# Fitting a nanobody to a STAS/SEC14 domain

The surface this nanobody covers joins a strand near the target's N-terminus, the loop that follows it, and a helix bearing both hydrophobic and acidic side chains. The target is a STAS/SEC14 domain-containing protein from an unclassified Winogradskyella. All structures here are computer models, and every effect on binding is predicted from them rather than measured.

Target sequence: MTDSLHLYFCDITIFKNYFIVVMKEGTDITVGHSDVLFDISKTYFGGKQFVYISNRINSYSVNPNVYKKINEIENLAGFAVVSYGFKTSGNVKIEQLYFDKPIEVFDNINDAKEWAKSVVKNLT

Starting nanobody: QVQLQESGGGLVQAGGSLRLSCAASGGTLSLFRMAWFRQAPGKAREFAAGISRDGSYTDYEDSVKGRFTISRDNAKNTMYLQMNSLKPEDTAVYYCAAVWSSLSRRRPEESEYDYWGKGTQVTVSS

Folding the sequences together gives this model.
């Protein structure tokens, strides 16, 4: 773990080649929030390949334009979703419509972390 | 984690000056847009002054414009508020606050700030 940030809309844990984002309960995520996440990625990764891990502990909403904006990040190597419970399996179909980069769903954070490391290694 | 601590508050006569400091620990202030808020007795907390990540842009509430100057020294991990020509109406608890440099073109709402200090009392006697 390189760093952690506790922002008004999310908590972020930063590692060498990925960060883990936990959105706060009940937040409506807009393009302005994605701009913050992009600036954080530039600060910690520069132009190096990284994976975004969405750890979906809480319920929140996302404006679909956020996914389009995130997909425009050139050095984003992959997007992982950690989903809990039965009704969240398969929920990434909407996200898949906006991404042309690898996207995967996991039921635990450790598998998502290992996938993130693998995705980045395969691009070097 | 960023922790913010204000200092420099106190009692001052009307027309006088005070300089508030906000020191950060557990993080790097240069990554954050910073602001001073104040809360007068019986009133809601209100924005007083804001400063960009690198100090190049400042923003003031009309009631303090021309009398207060916000500044920062990123090498010392500290933000300042120079308060001149103080009035009894400036009596308040002053809070420093930080928000990741998420630049929209607007002043961030109070609820959007990530980190807050505990406040320092400023009392201006007539």

Residues are numbered sequentially along each chain, not by an antibody scheme. Each design adds substitutions to the incumbent, the best nanobody so far.

## CDR2 and CDR3 across the site

What does Y113W do in CDR3? It brings a predicted gain and is carried forward. Tyrosine and tryptophan both only graze target Y8, so the local contacts do not explain the result. Elsewhere, binder L31 in CDR1 now rests against target T43, which may reflect a small shift in how the nanobody sits.

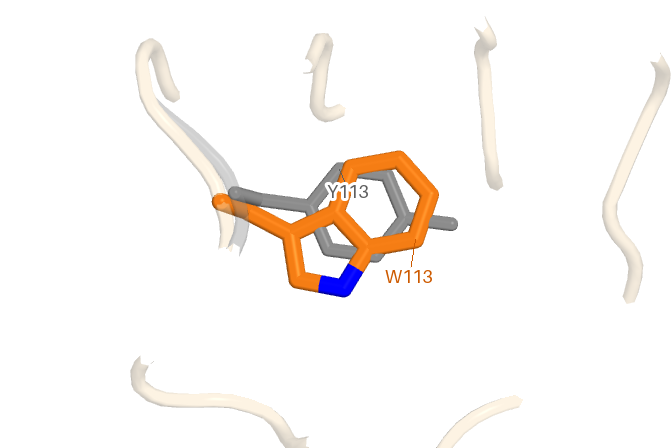
Y113W, with no target residue near enough to draw; close-ups show the old side chain in gray, the new one in orange and target residues in blue. These views use one predicted model apiece and draw its polar contacts as dashes; the text follows the consensus of the predictions, so the two can differ.

How do R53H in CDR2 and W113M fare together? The predicted loss is large. In the incumbent, R53 forms a salt bridge with target D39 and W113 brushes target Y8, but this design cannot be placed reliably. Histidine is shorter than arginine and mostly uncharged, so a broken salt bridge is plausible, although either substitution could contribute.

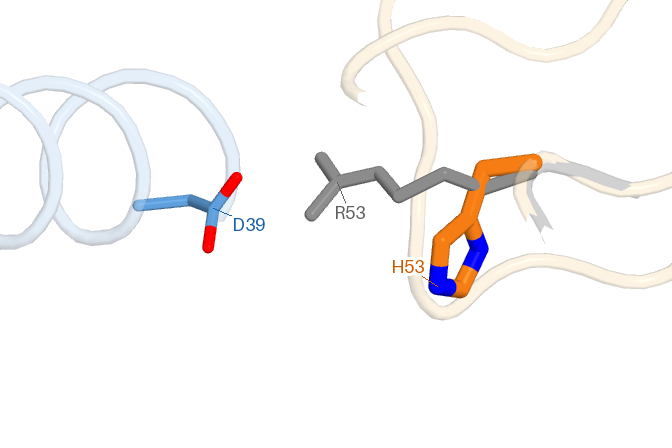
R53H, overlaid on the incumbent's pose, with target D39.

What happens with W100P in CDR3? It causes a large predicted loss. Binder W100 lies against target L5, V36, I40 and T43 and hydrogen-bonds to D39, spanning strand and helix. With proline, no convincing binding mode emerges. Its small ring probably cannot cover that patch, and it may also distort the loop.

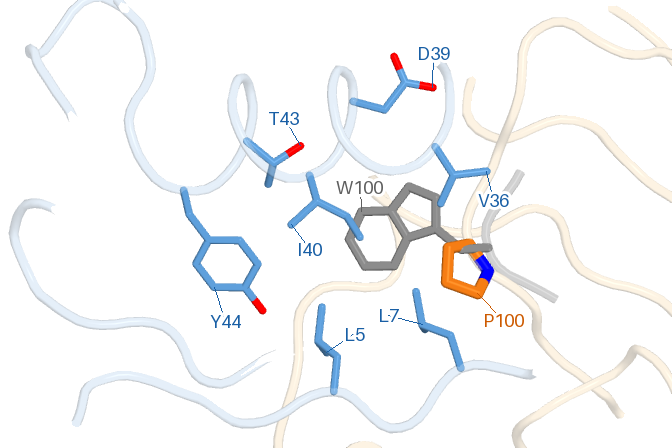
W100P with target L5, L7, V36, D39, I40, T43 and Y44.

Does S102G, further along CDR3, make a difference? The prediction is essentially unchanged, and the incumbent stays. Neither serine nor glycine makes a lasting contact with the target, which suggests that the hydroxyl contributes little.

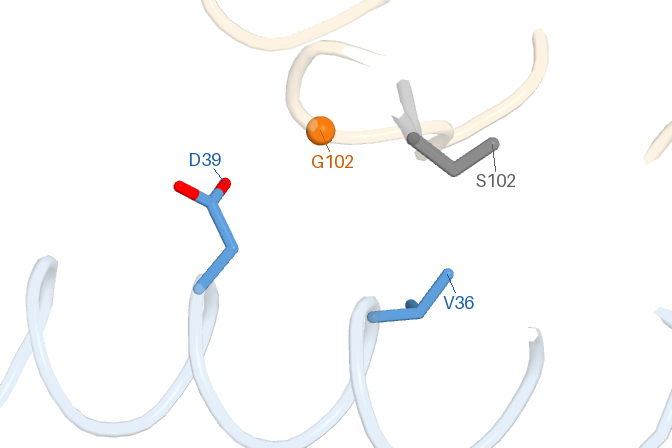
S102G with target V36 and D39.

What about S102D combined with Y115R? A large predicted loss follows. Binder S102 has no stable target partner, whereas Y115 hydrogen-bonds to the backbone of target H6. The new design's placement is uncertain. Arginine may disturb the contact with the strand, or aspartate may be unwelcome near the acidic helix, and the pair does not separate these explanations.

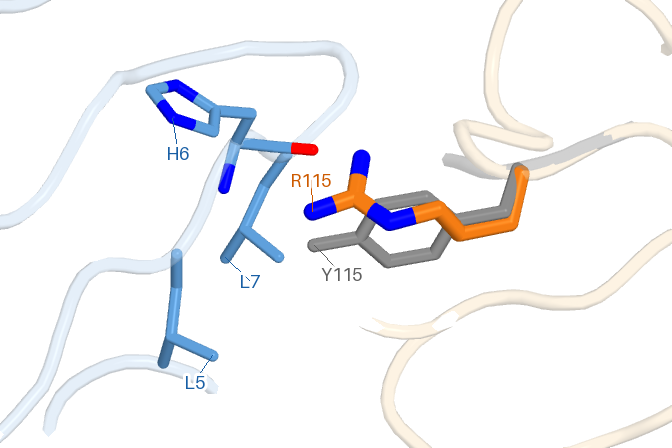
Y115R, overlaid on the incumbent's pose, with target L5, H6 and L7.

## Around target T43 and Y8

How does L31K in CDR1 compare? It comes out about level, so leucine remains. Both side chains lean on target T43. Lysine has a long hydrocarbon stem below its charged tip, which can probably stand in for leucine here.

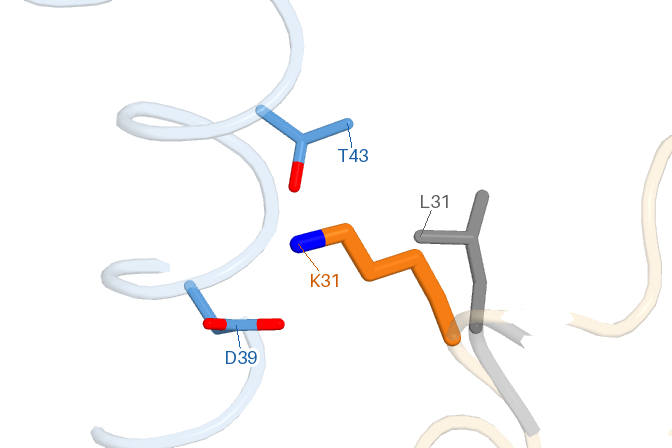
L31K with target D39 and T43.

What comes of E112Y in CDR3? The result is a large predicted loss. Binder E112 sits against target Y8, and with tyrosine in its place the model finds no dependable arrangement. Pairing aromatic rings might look attractive, but a rigid ring may not fit where flexible glutamate does, or the charge may help to shape the loop.

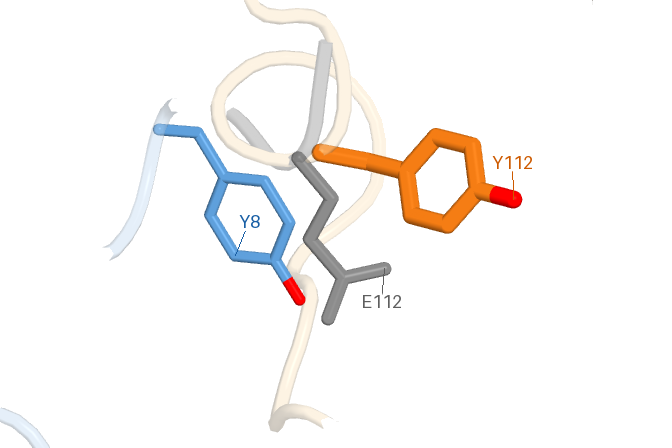
E112Y, overlaid on the incumbent's pose, with target Y8.

## Facing the target helix

Where do W100A and S101N lead? They lead to a large predicted loss. Binder W100 covers the hydrophobic patch and bonds to target D39, while S101 only skims target V36. The altered nanobody has no well-defined position on the target. Shrinking tryptophan to alanine is the likelier cause, though neither substitution is tested alone.

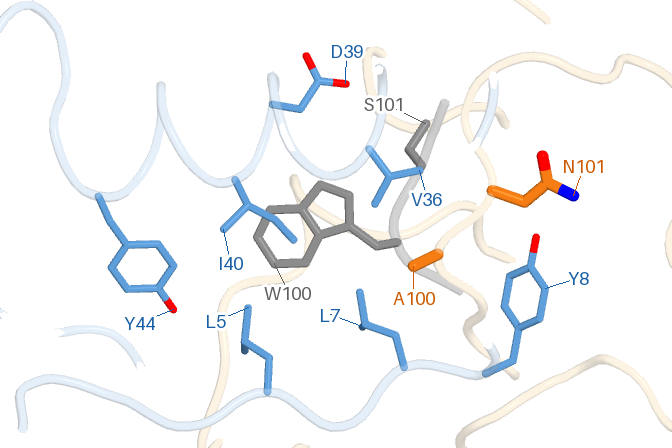
W100A and S101N with target L5, L7, Y8, V36, D39, I40 and Y44.

And W100F, which exchanges one aromatic residue for another? This too is a large predicted loss, with no trustworthy complex to inspect. Phenylalanine is hydrophobic, but it is smaller than tryptophan and has no ring NH to offer target D39. Proline and alanine share these shortcomings, suggesting that the site rewards the indole's breadth, its hydrogen bond, or both.

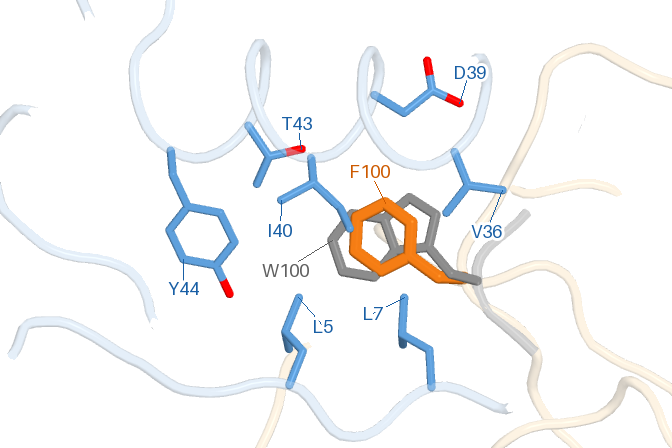
W100F with target L5, L7, V36, D39, I40, T43 and Y44.

What does R53I do on its own? It produces a large predicted loss. Isoleucine cannot replace arginine's salt bridge to target D39, and the binding mode becomes unclear. Along with the earlier histidine design, this points to a need for a long, positively charged side chain.

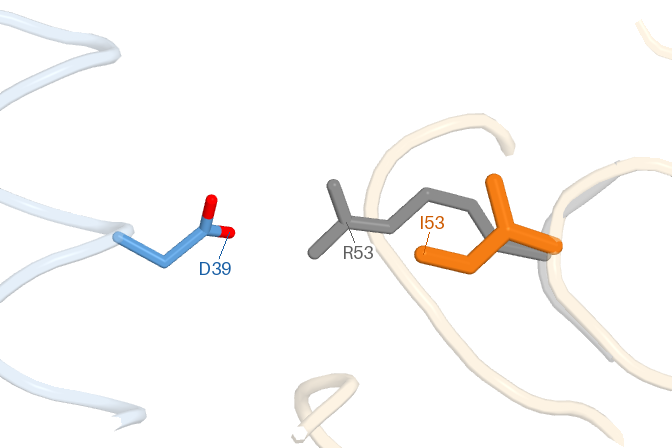
R53I, overlaid on the incumbent's pose, with target D39.

How does the design with S102R perform? Its predicted loss is large. Serine makes no persistent target contact here, yet the arginine design cannot be positioned with confidence, so lost contacts at this residue are no explanation. Since glycine is tolerated and the design containing aspartate also loses, this part of CDR3 may have little room for bulk or charge.

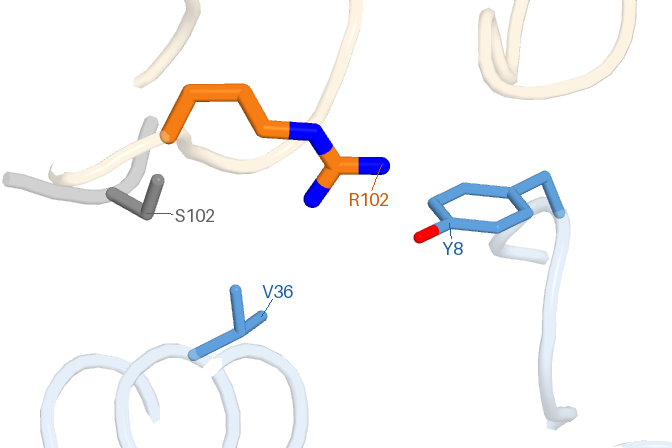
S102R, overlaid on the incumbent's pose, with target Y8 and V36.

What if L31K is paired with S101Q? The pair gives a predicted gain, and both substitutions enter the incumbent. Binder K31 keeps leucine's contact with target T43, while Q101 gives up serine's faint touch on target V36 and finds no steady partner. L31K alone is neutral, so S101Q appears to matter, by itself or together with lysine. The contacts do not show why.

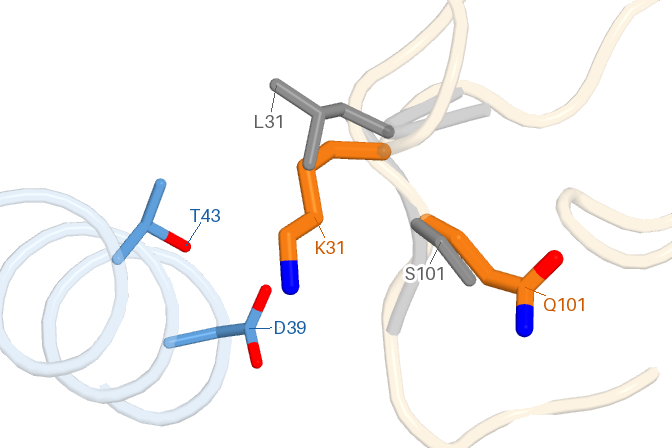
L31K and S101Q with target D39 and T43.

## CDR3 along the strand and helix

What is the effect of E112W with D114Y? Together they bring a large predicted loss. In the incumbent, E112 meets target Y8, while D114 lies against target L7 and hydrogen-bonds to the backbone of Y8. No reliable fit is found after the exchange. Large rings may crowd this edge of the site, and both negative charges disappear, but the blame cannot be divided.

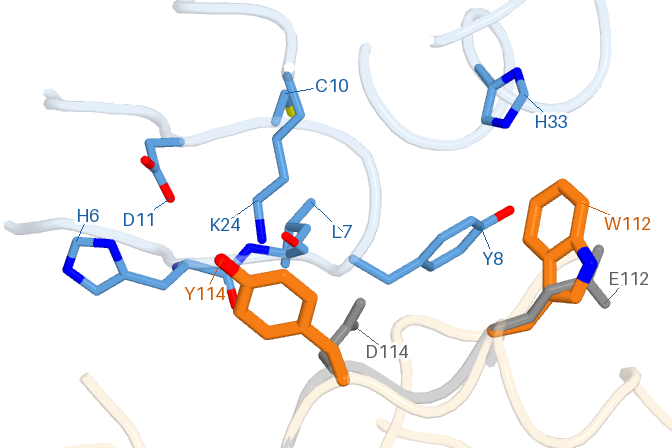
D114Y and E112W, overlaid on the incumbent's pose, with target H6, L7, Y8, C10, D11, K24 and H33.

What does S102G do with K31 and Q101 in place? This time it yields a predicted gain and is kept. Binder S102 now grazes target V36, and glycine does the same. Glycine's backbone freedom may help the loop settle beside Q101, though the contacts cannot confirm this. A substitution that is neutral in one setting can help in another.

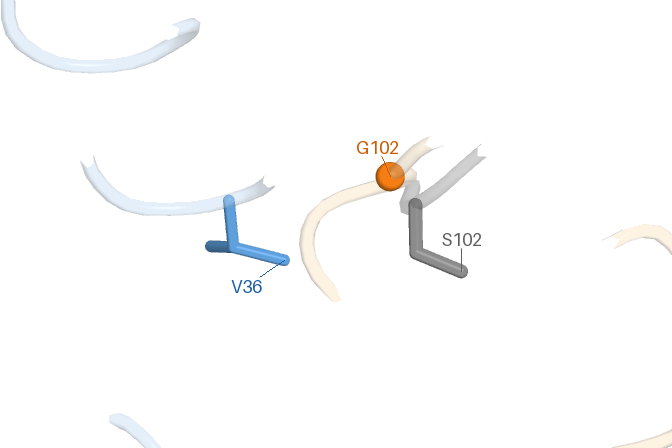
S102G with target V36.

How do L103G and D114N turn out? They register a large predicted loss. Binder L103 rests on target D35 and D114 engages target L7 and Y8, but the new design's contacts are too uncertain to read. Glycine removes a packing side chain and may loosen the loop next to G102, while asparagine keeps aspartate's shape without its charge. Either could be responsible.

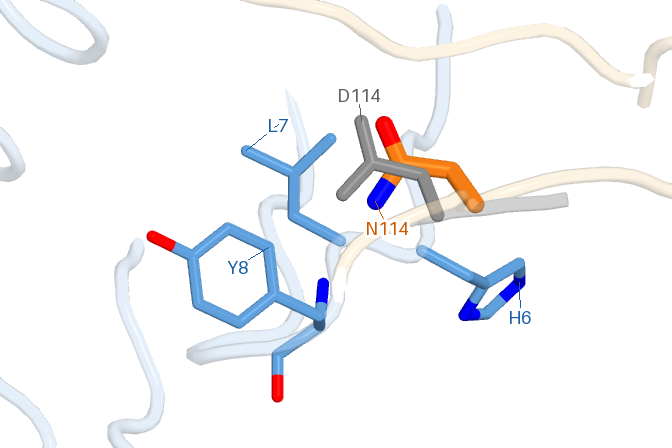
D114N with target H6, L7 and Y8.

What follows from D114V alone? The outcome is a large predicted loss, without a settled binding mode. Valine might seem a suitable neighbor for target L7, but its side chain cannot hydrogen-bond to the backbone of Y8. Designs with tyrosine or asparagine here also lose, consistent with a preference for a short, negatively charged acceptor.

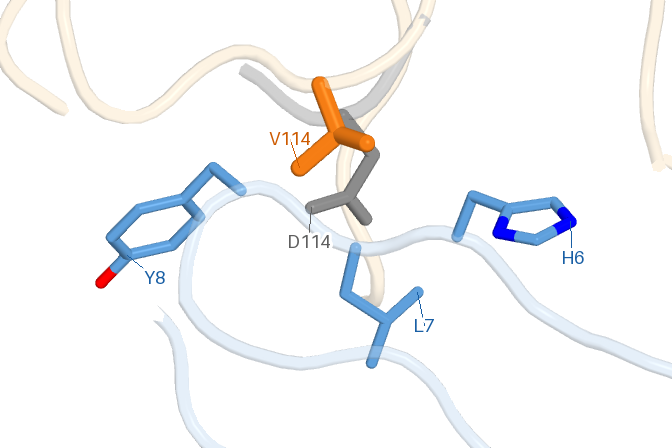
D114V, overlaid on the incumbent's pose, with target H6, L7 and Y8.

## The whole interface

The best design carries L31K, S101Q, S102G and Y113W. It shows a large predicted gain over the starting nanobody, and its interface is modelled with confidence.

Its sequence: QVQLQESGGGLVQAGGSLRLSCAASGGTLSKFRMAWFRQAPGKAREFAAGISRDGSYTDYEDSVKGRFTISRDNAKNTMYLQMNSLKPEDTAVYYCAAVWQGLSRRRPEESEWDYWGKGTQVTVSS

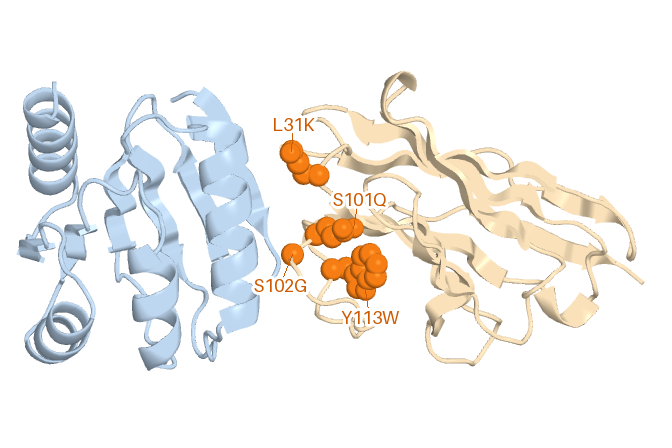
The whole final complex, with the target in pale blue, the binder in pale orange and side chains that differ from the start as orange spheres.

What does this target want from a binder? On the helix side, the predictions favor tryptophan at binder position 100, covering target L5, V36, I40 and T43 and bonding to D39, along with arginine at 53 to pair with that same aspartate. By the strand and loop, they favor aspartate at 114 against target L7 and the Y8 backbone, and glutamate at 112 against Y8. Binder Y115 on target H6 and binder L103 on target D35 also seem worth keeping, although each is changed only as part of a pair.

The predicted gains come from positions with lighter contact: tryptophan at 113, lysine at 31 together with glutamine at 101, and then glycine at 102. The predictions argue against shrinking W100, even to another aromatic residue, removing the charge at 53 or 114, placing rings at 112, and adding bulk or charge at 102.